Mutants of a nanobody against a Nocardia CGNR zinc finger protein

The target was the zinc finger CGNR domain-containing protein from Nocardia.

Target sequence: MPSEIEAAAGLAPVDRIVEFVNTRRADGDGLGTPEQLTSWLHTHDLLPLSAQAAADAGDRERAVWLREGLRALLAENNAEPVTSPRPDGLDPAARTQLATLTAALPLRLDVTSVPPRLVAQPREPVDHALATLLADVATAVAAGTWPRLKACREPSCRWAFYDHSRNHGRTWCSMNVCGNRVKVRASQRRRAGG

Starting nanobody, numbered sequentially along its chain: EVQLVESGGGVVQPGGSLRLSCAASGFDFGFYSMSWVRQAPGKGPEWVSSILSATGRTLYADSVKGRFTISRDNSKNTLYLQMNSLRPEDTALYYCARDVVGPRRMKIDYSSQGTLVTVSS

Structure prediction before any mutation:
Amino acid sequence: MPSEIEAAAGLAPVDRIVEFVNTRRADGDGLGTPEQLTSWLHTHDLLPLSAQAAADAGDRERAVWLREGLRALLAENNAEPVTSPRPDGLDPAARTQLATLTAALPLRLDVTSVPPRLVAQPREPVDHALATLLADVATAVAAGTWPRLKACREPSCRWAFYDHSRNHGRTWCSMNVCGNRVKVRASQRRRAGG
Amino acid sequence: EVQLVESGGGVVQPGGSLRLSCAASGFDFGFYSMSWVRQAPGKGPEWVSSILSATGRTLYADSVKGRFTISRDNSKNTLYLQMNSLRPEDTALYYCARDVVGPRRMKIDYSSQGTLVTVSS
Repeated sequence: MPSEIEAAAGLAPVDRIVEFVNTRRADGDGLGTPEQLTSWLHTHDLLPLSAQAAADAGDRERAVWLREGLRALLAENNAEPVTSPRPDGLDPAARTQLATLTAALPLRLDVTSVPPRLVAQPREPVDHALATLLADVATAVAAGTWPRLKACREPSCRWAFYDHSRNHGRTWCSMNVCGNRVKVRASQRRRAGG
Repeated sequence: EVQLVESGGGVVQPGGSLRLSCAASGFDFGFYSMSWVRQAPGKGPEWVSSILSATGRTLYADSVKGRFTISRDNSKNTLYLQMNSLRPEDTALYYCARDVVGPRRMKIDYSSQGTLVTVSS
């Protein structure tokens, strides 16, 4: 089987954001090396094959900062009311790192599109790719879909998902997956804790 | 180990229907986008349909849109393809695949052996 097959373009900006955040998986990190980042950018139409550009170790580090920063923002869309904070698997530096990164990845208003939209400004191919993910965020905000992008409320999970529910009230990535993890962790705490 | 085992292929007349199933094991099925790919005799592989893990969005090739329906049951670790209004040009070996879905490209890291669908009178 060939490893890559051309498919019809069909991903909306919200799909690409969620797919990016979910490159961190329980069974491995899809951005574990610069080569894996390069491949991911190619398969998501963020880095053209014709440029033969390749991400380096610094690019990978920045992509991981972006990913974990976006995960933190998505978790804020799914936060419980503040009553008793729990230990969280989110990177505590994520918001600071995101702020630093986004200052170096500017967007510009493209008035030649109909309607005008925010697009990536950097010309360096990998910087352009990362800024395009930020442009996807801006598009989701403008479309009113941003609040539906969430990270699973379970701290040991934090898988990104789109909340299709009518009341915008979905809190878990999946009851069959995340619900089982909650039960298993609660049981483990009772045995360990006592 | 990752395993994908498909079933449901066979011979059907034009206009008929078939339902393909793909049983998955060895990985957290609900966290992965899944796809159907087909290969007609003497041709290269052709993407048919995908279902995204995180958004649940379904995507279809133009050649099958309106006739085929992809679905999944994460509680059974099973992917489905309902094929209606089948045509002779749908004759192919059908594979289910675990993928990384993008706007213009699909990357497959594991695929099944394939099940043959023959549409002929």

All structures and binding outcomes described here were computed, not measured.

(1) The first mutant combined p.Phe31Trp and p.Leu59Gln. Binder Phe31 had rested against target Trp159, Cys173, Val177 and Arg181, while Leu59 had grazed target Gly10 and Leu11. The pair merited a look because it impaired predicted binding, and the starting design remained the current lead. No reliable complex emerged, although the larger indole may have crowded the site.

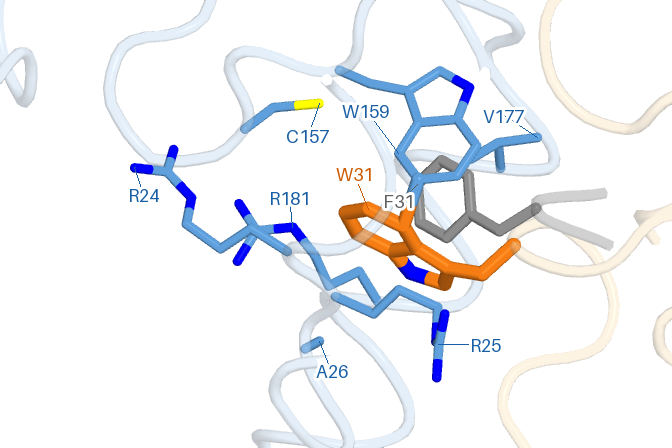
The p.Phe31Trp site, with the old side chain gray, the new one orange, and target residues including Trp159, Val177 and Arg181 blue. Here and below, any dashes link polar atoms that lie close in one sampled model; the discussion ignores those that don't recur across predictions.

(2) Mutations p.Phe31Glu and p.Leu52Tyr replaced the same ring and a leucine lying against target Leu11 and Asp15. Carrying both, the binder was predicted to attach far less firmly. Its position was uncertain, but a carboxylate would plausibly be costly to bury beside target Trp159 and Val177.

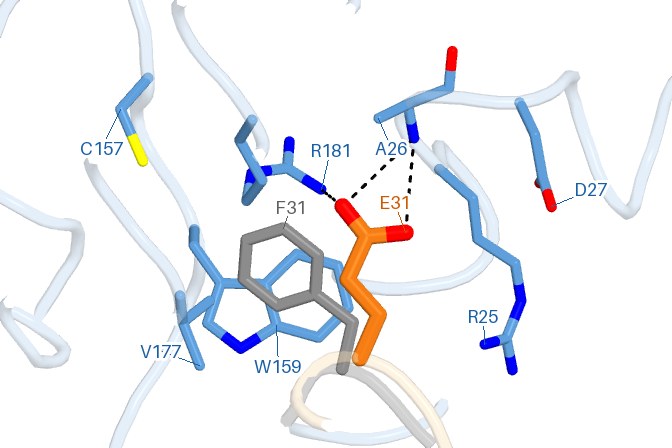
Mutation p.Phe31Glu beside target Arg25, Trp159, Val177 and Arg181.

(3) Mutations p.Arg57Ser and p.Arg104Lys altered arginines that had formed salt bridges to target Asp15 and Asp45, respectively. With these, the prediction ran, the binder might well bind more avidly, and it became the current lead. In a shifted pose, Ser57 hydrogen-bonded to Asp15, Lys104 kept the bridge to Asp45, and binder Val101 met target Leu11. Both acids thus retained partners, though the contacts did not clearly explain the gain.

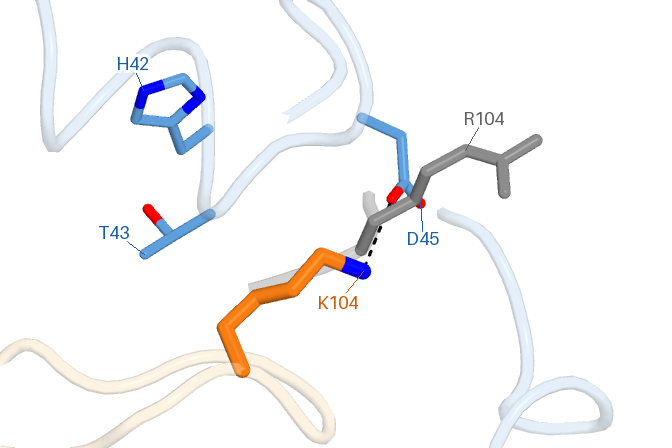
Mutation p.Arg104Lys near target His42, Thr43 and Asp45, with the old binder superposed on the new pose.

(4) This mutant paired p.Phe31Met with p.Thr55Ser. Phe31 had touched target Trp159 and Val177; Thr55 had hydrogen-bonded to target Asp15 and nestled against Val18 and Tyr162. The combination was of interest because it greatly weakened modelled binding. No dependable pose was found, and the loss of nonpolar surface at either position could have contributed.

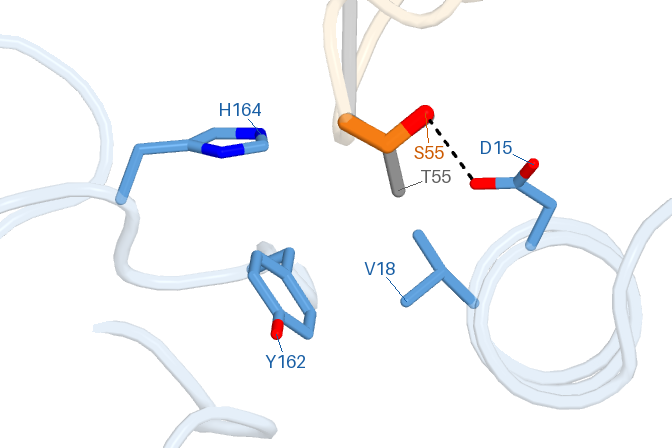
Mutation p.Thr55Ser among target Asp15, Val18, Tyr162 and His164.

(5) Mutations p.Ser33Lys and p.Leu59Asn replaced a serine hydrogen-bonded to target Glu19 and a leucine resting on target Leu11. Carrying them, the binder was expected to hold much less firmly, and it could not be placed with confidence. Lysine complements glutamate in charge but may have been too long here, while asparagine offered less hydrophobic surface than leucine.

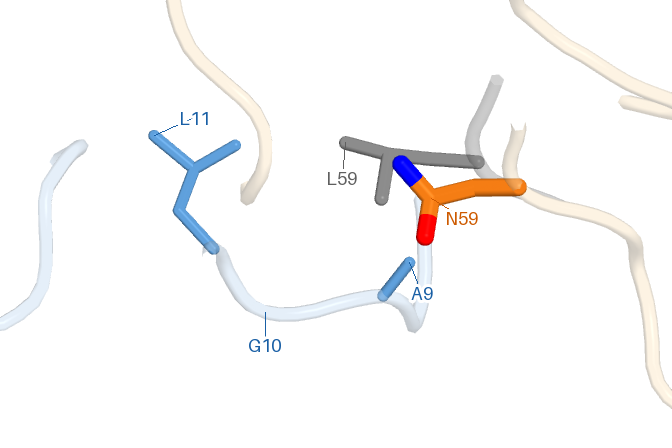
Mutation p.Leu59Asn beside target Ala9, Gly10 and Leu11.

(6) Mutations p.Ser33Arg and p.Thr55Ile removed the hydroxyls that had bonded to target Glu19 and Asp15. With this pair, the binder seemed likely, by computation, to bind far less avidly. No trustworthy arrangement resulted. Arginine may have been too bulky, and the isoleucine side chain could offer the aspartate no hydrogen bond.

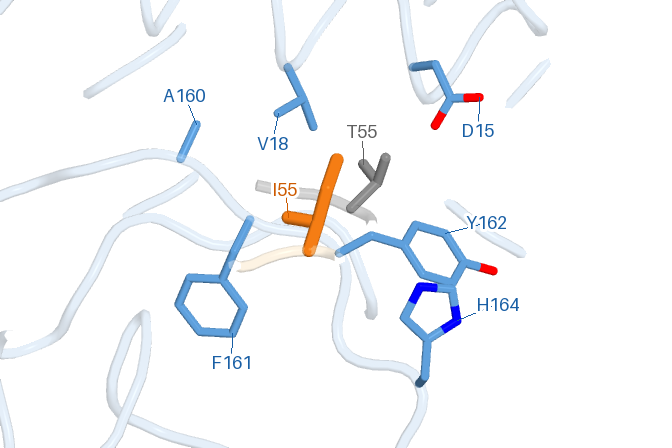
Mutation p.Thr55Ile among target Asp15, Val18, Tyr162 and His164.

(7) Mutations p.Ala54Trp and p.Thr55Leu enlarged adjacent binder residues. Ala54 had lain against target Trp159 and Phe161, and Thr55 against Asp15, Val18 and Tyr162. The mutant deserved notice because it sharply reduced predicted binding. Its geometry remained unresolved, but this turn of the binder probably lacked room for two large side chains.

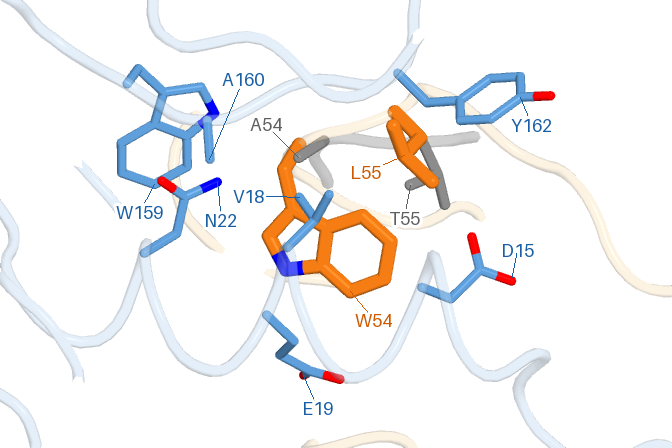
Mutations p.Ala54Trp and p.Thr55Leu near target Asp15, Val18, Trp159 and Tyr162.

(8) Here p.Phe31Met accompanied p.Pro103Tyr. Phe31 had contacted target Trp159 and Val177, whereas Pro103 had no consistent partner in the current lead. So altered, the binder was predicted to attach less firmly. Met31 kept only Trp159, and Tyr103 reached target Ala9 to Leu11, His44 and Asp45. The pose moved, breaking the links from binder Ser33 to target Glu19 and from binder Asp99 to target Arg25. These losses apparently outweighed the new contacts.

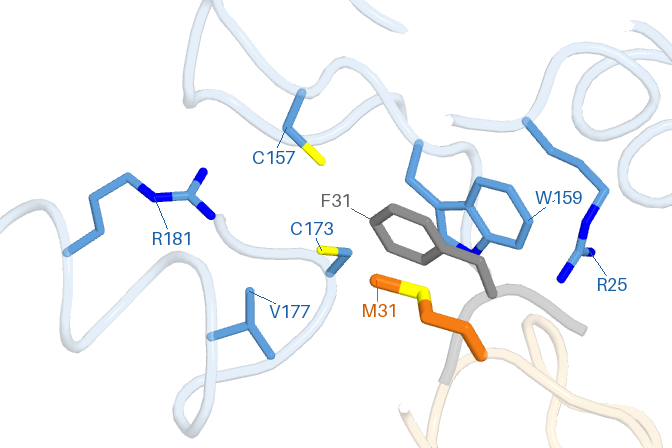
Mutation p.Phe31Met beside target Trp159, Cys173, Val177 and Arg181.

(9) Mutations p.Thr55Ser and p.Ser57Arg changed residues that had both hydrogen-bonded to target Asp15. With them, the model suggested, the binder might well bind more avidly, and it became the current lead. Arg57 regained its salt bridge to Asp15, Ser55 kept a backbone hydrogen bond to target His164, and a shift brought binder Val37 and Pro45 onto target Met1. Since Ser55 had also appeared in mutant 4, it may have been acceptable here because Arg57 engaged the acid or because Phe31 remained.

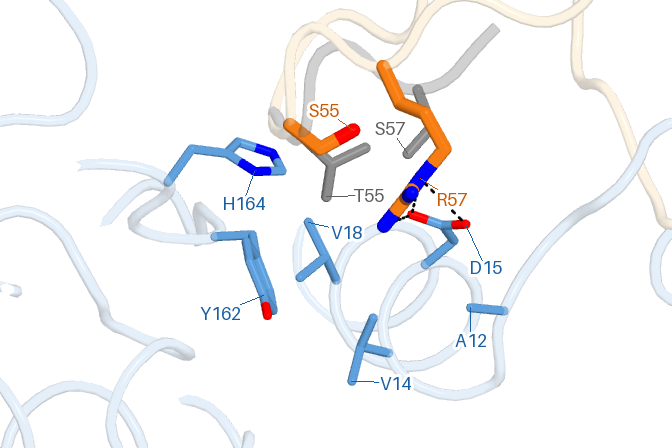
Mutations p.Thr55Ser and p.Ser57Arg near target Asp15, Val18, Tyr162 and His164.

(10) Mutations p.Ser33Asn and p.Ser55Gly replaced one serine that now only brushed target Glu19 and another with a backbone bond to target His164. They were worth examining because they lowered computed affinity. Asn33 gained a hydrogen bond to Glu19, but Gly55 lost the bond to His164, perhaps because glycine loosened the turn.

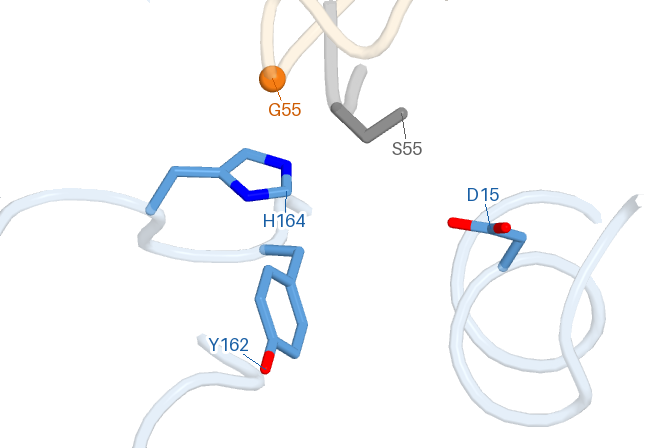
Mutation p.Ser55Gly beside target Asp15, Tyr162 and His164.

(11) This mutant joined p.Phe27Asn to p.Pro103Phe. Binder Phe27 had scarcely reached target Asp27, while Pro103 now lay against target His44 and Asp45 and shared a backbone hydrogen bond with Ala9. Bearing both mutations, the binder was expected to attach far less firmly. No convincing pose was obtained; proline may have helped to hold its loop in shape.

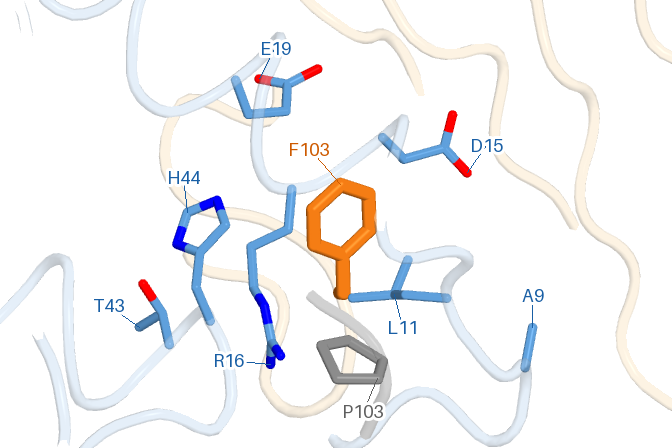
Mutation p.Pro103Phe near target Ala9, Leu11, Thr43 and His44.

(12) Mutations p.Phe31Tyr and p.Tyr32Asn altered neighbouring aromatics. Phe31 had touched target Trp159 and Cys173, and Tyr32 had leaned on target Arg25 and Asp27, hydrogen-bonding to the latter. With both changed, predicted binding was much less avid. The binder shifted, leaving Tyr31 on Trp159 and Asn32 bonded to Arg25, while its Val37 and Pro45 lost target Met1. Reduced aromatic packing was a plausible cause, though neither mutation was tested alone.

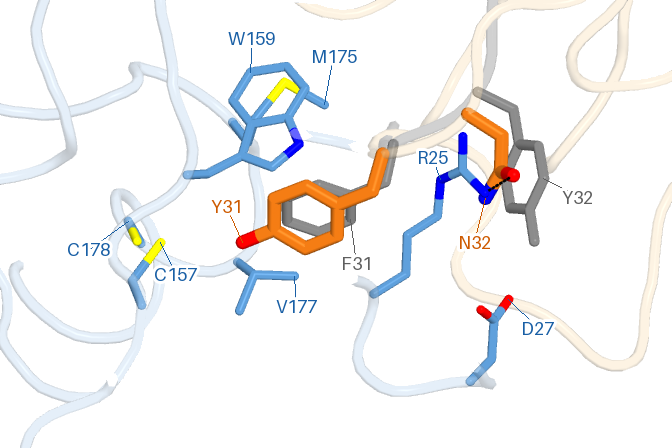
Mutations p.Phe31Tyr and p.Tyr32Asn near target Arg25, Asp27, Trp159 and Val177.

(13) Mutations p.Met106Arg and p.Lys107His fell in the binder's CDR3 loop. Met106 had paired its backbone with target Ile5 and contacted Ile5 and Ala7; Lys107 had skimmed target Ser3, Ser39 and Thr43. The pair warranted attention because it severely impaired modelled binding. The complex was poorly defined, but a charge at position 106 probably suited its nonpolar neighbours badly.

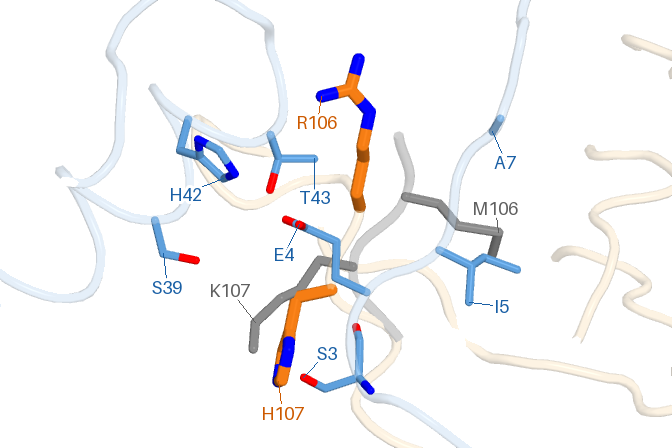
Mutations p.Met106Arg and p.Lys107His, superposed on the earlier pose, near target Ser3, Ile5, Ala7 and Thr43.

(14) Mutations p.Ala54Thr and p.Pro103Asn replaced an alanine lightly touching target Val18, Asn22 and Trp159 to Tyr162, and the proline beside target His44 and Asp45. Carrying these, the binder was computed to hold far less firmly, with no secure placement. A branched residue may have crowded position 54, or the loop may have missed proline's rigidity.

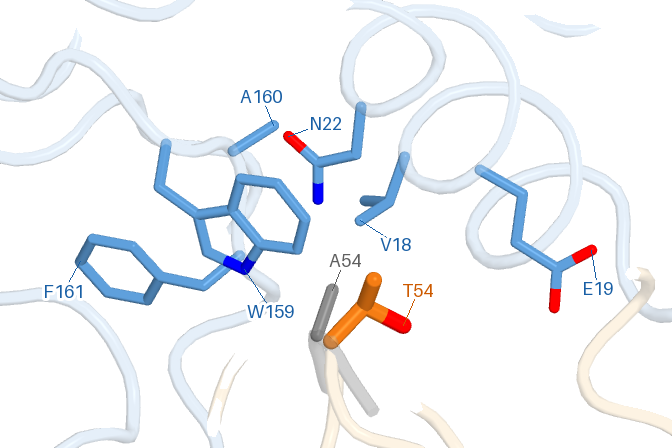
Mutation p.Ala54Thr among target Val18, Asn22, Trp159 and Phe161.

(15) Mutations p.Lys104Arg and p.Met106Leu exchanged the lysine bridging to target Asp45 and the methionine against target Ile5 and Ala7. With them, the binder was predicted to bind more avidly, and it became the current lead. Arg104 kept the salt bridge, Leu106 rested on Ala7, and both preserved their backbone bonds. Binder Val101 gained a backbone bond to target His44 and Lys107 settled against target Ser3 and Thr43, although Ser55 lost its bond to target His164. These conservative changes may have seated the loop better.

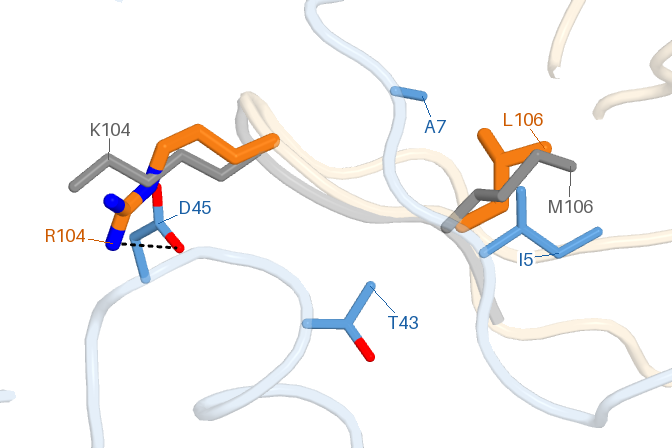
Mutations p.Met106Leu and p.Lys104Arg beside target Ile5, Ala7, Thr43 and Asp45.

(16) Mutations p.Leu106Asp and p.Lys107Asp put acids in place of the leucine on target Ala7 and the lysine on target Ser3 and Thr43. They were instructive because they greatly diminished predicted binding. In an altered pose, Asp106 lost the backbone bond to target Ile5 and merely grazed Leu49, while Asp107 found no lasting partner. Lost hydrophobic contact and repulsion from target Glu4 and Asp45 were likely reasons.

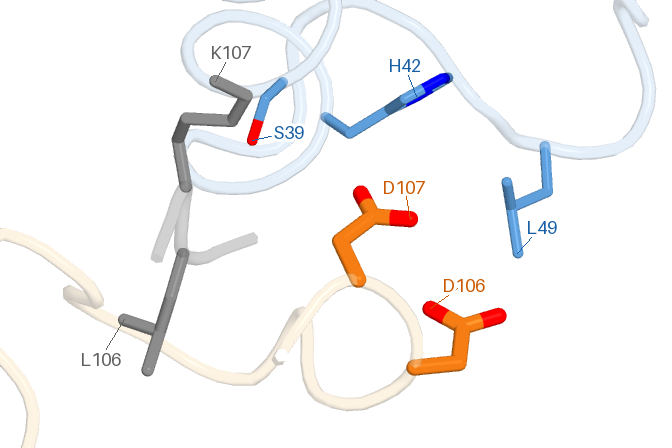
Mutations p.Leu106Asp and p.Lys107Asp near target Ser39, His42 and Leu49, with the old binder superposed on the new pose.

Mutant 15 was the best design overall, ranking far above the start in predicted binding, with moderate confidence in its modelled interface. Because positions 57 and 104 had returned to arginine, it differed from the start only by p.Thr55Ser and p.Met106Leu.

Final sequence: EVQLVESGGGVVQPGGSLRLSCAASGFDFGFYSMSWVRQAPGKGPEWVSSILSASGRTLYADSVKGRFTISRDNSKNTLYLQMNSLRPEDTALYYCARDVVGPRRLKIDYSSQGTLVTVSS

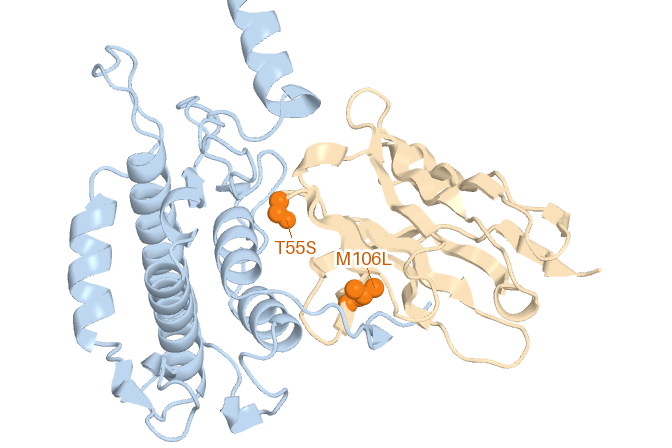
The whole final complex, with the target pale blue, the binder pale orange, and the side chains of p.Thr55Ser and p.Met106Leu as orange spheres.

The predictions favored a binder whose residues 103, 104, 106 and 108 paired by backbone hydrogen bonds with target Ala9, Ala7, Ile5 and Ser3, while its Val37, Pro45 and Trp47 covered the same N-terminal segment. That loop fared best with proline at 103 and a nonpolar residue such as leucine at 106. Positive side chains met the target's acids: binder Arg57 at Asp15, Arg104 at Asp45, and Arg105 at Glu4 and Asp45. Elsewhere the models preferred Phe31 against target Trp159 and Val177, Tyr32 against target Arg25 and Asp27, alanine at 54, and small hydroxyl-bearing residues at 33 and 55.

They disfavored mutants with bulk at binder positions 33, 54 or 55, glycine at 55, charge at 106, or any tested replacement of Phe31 or Pro103. Since every mutant changed two residues, each of these single-position preferences remained an inference.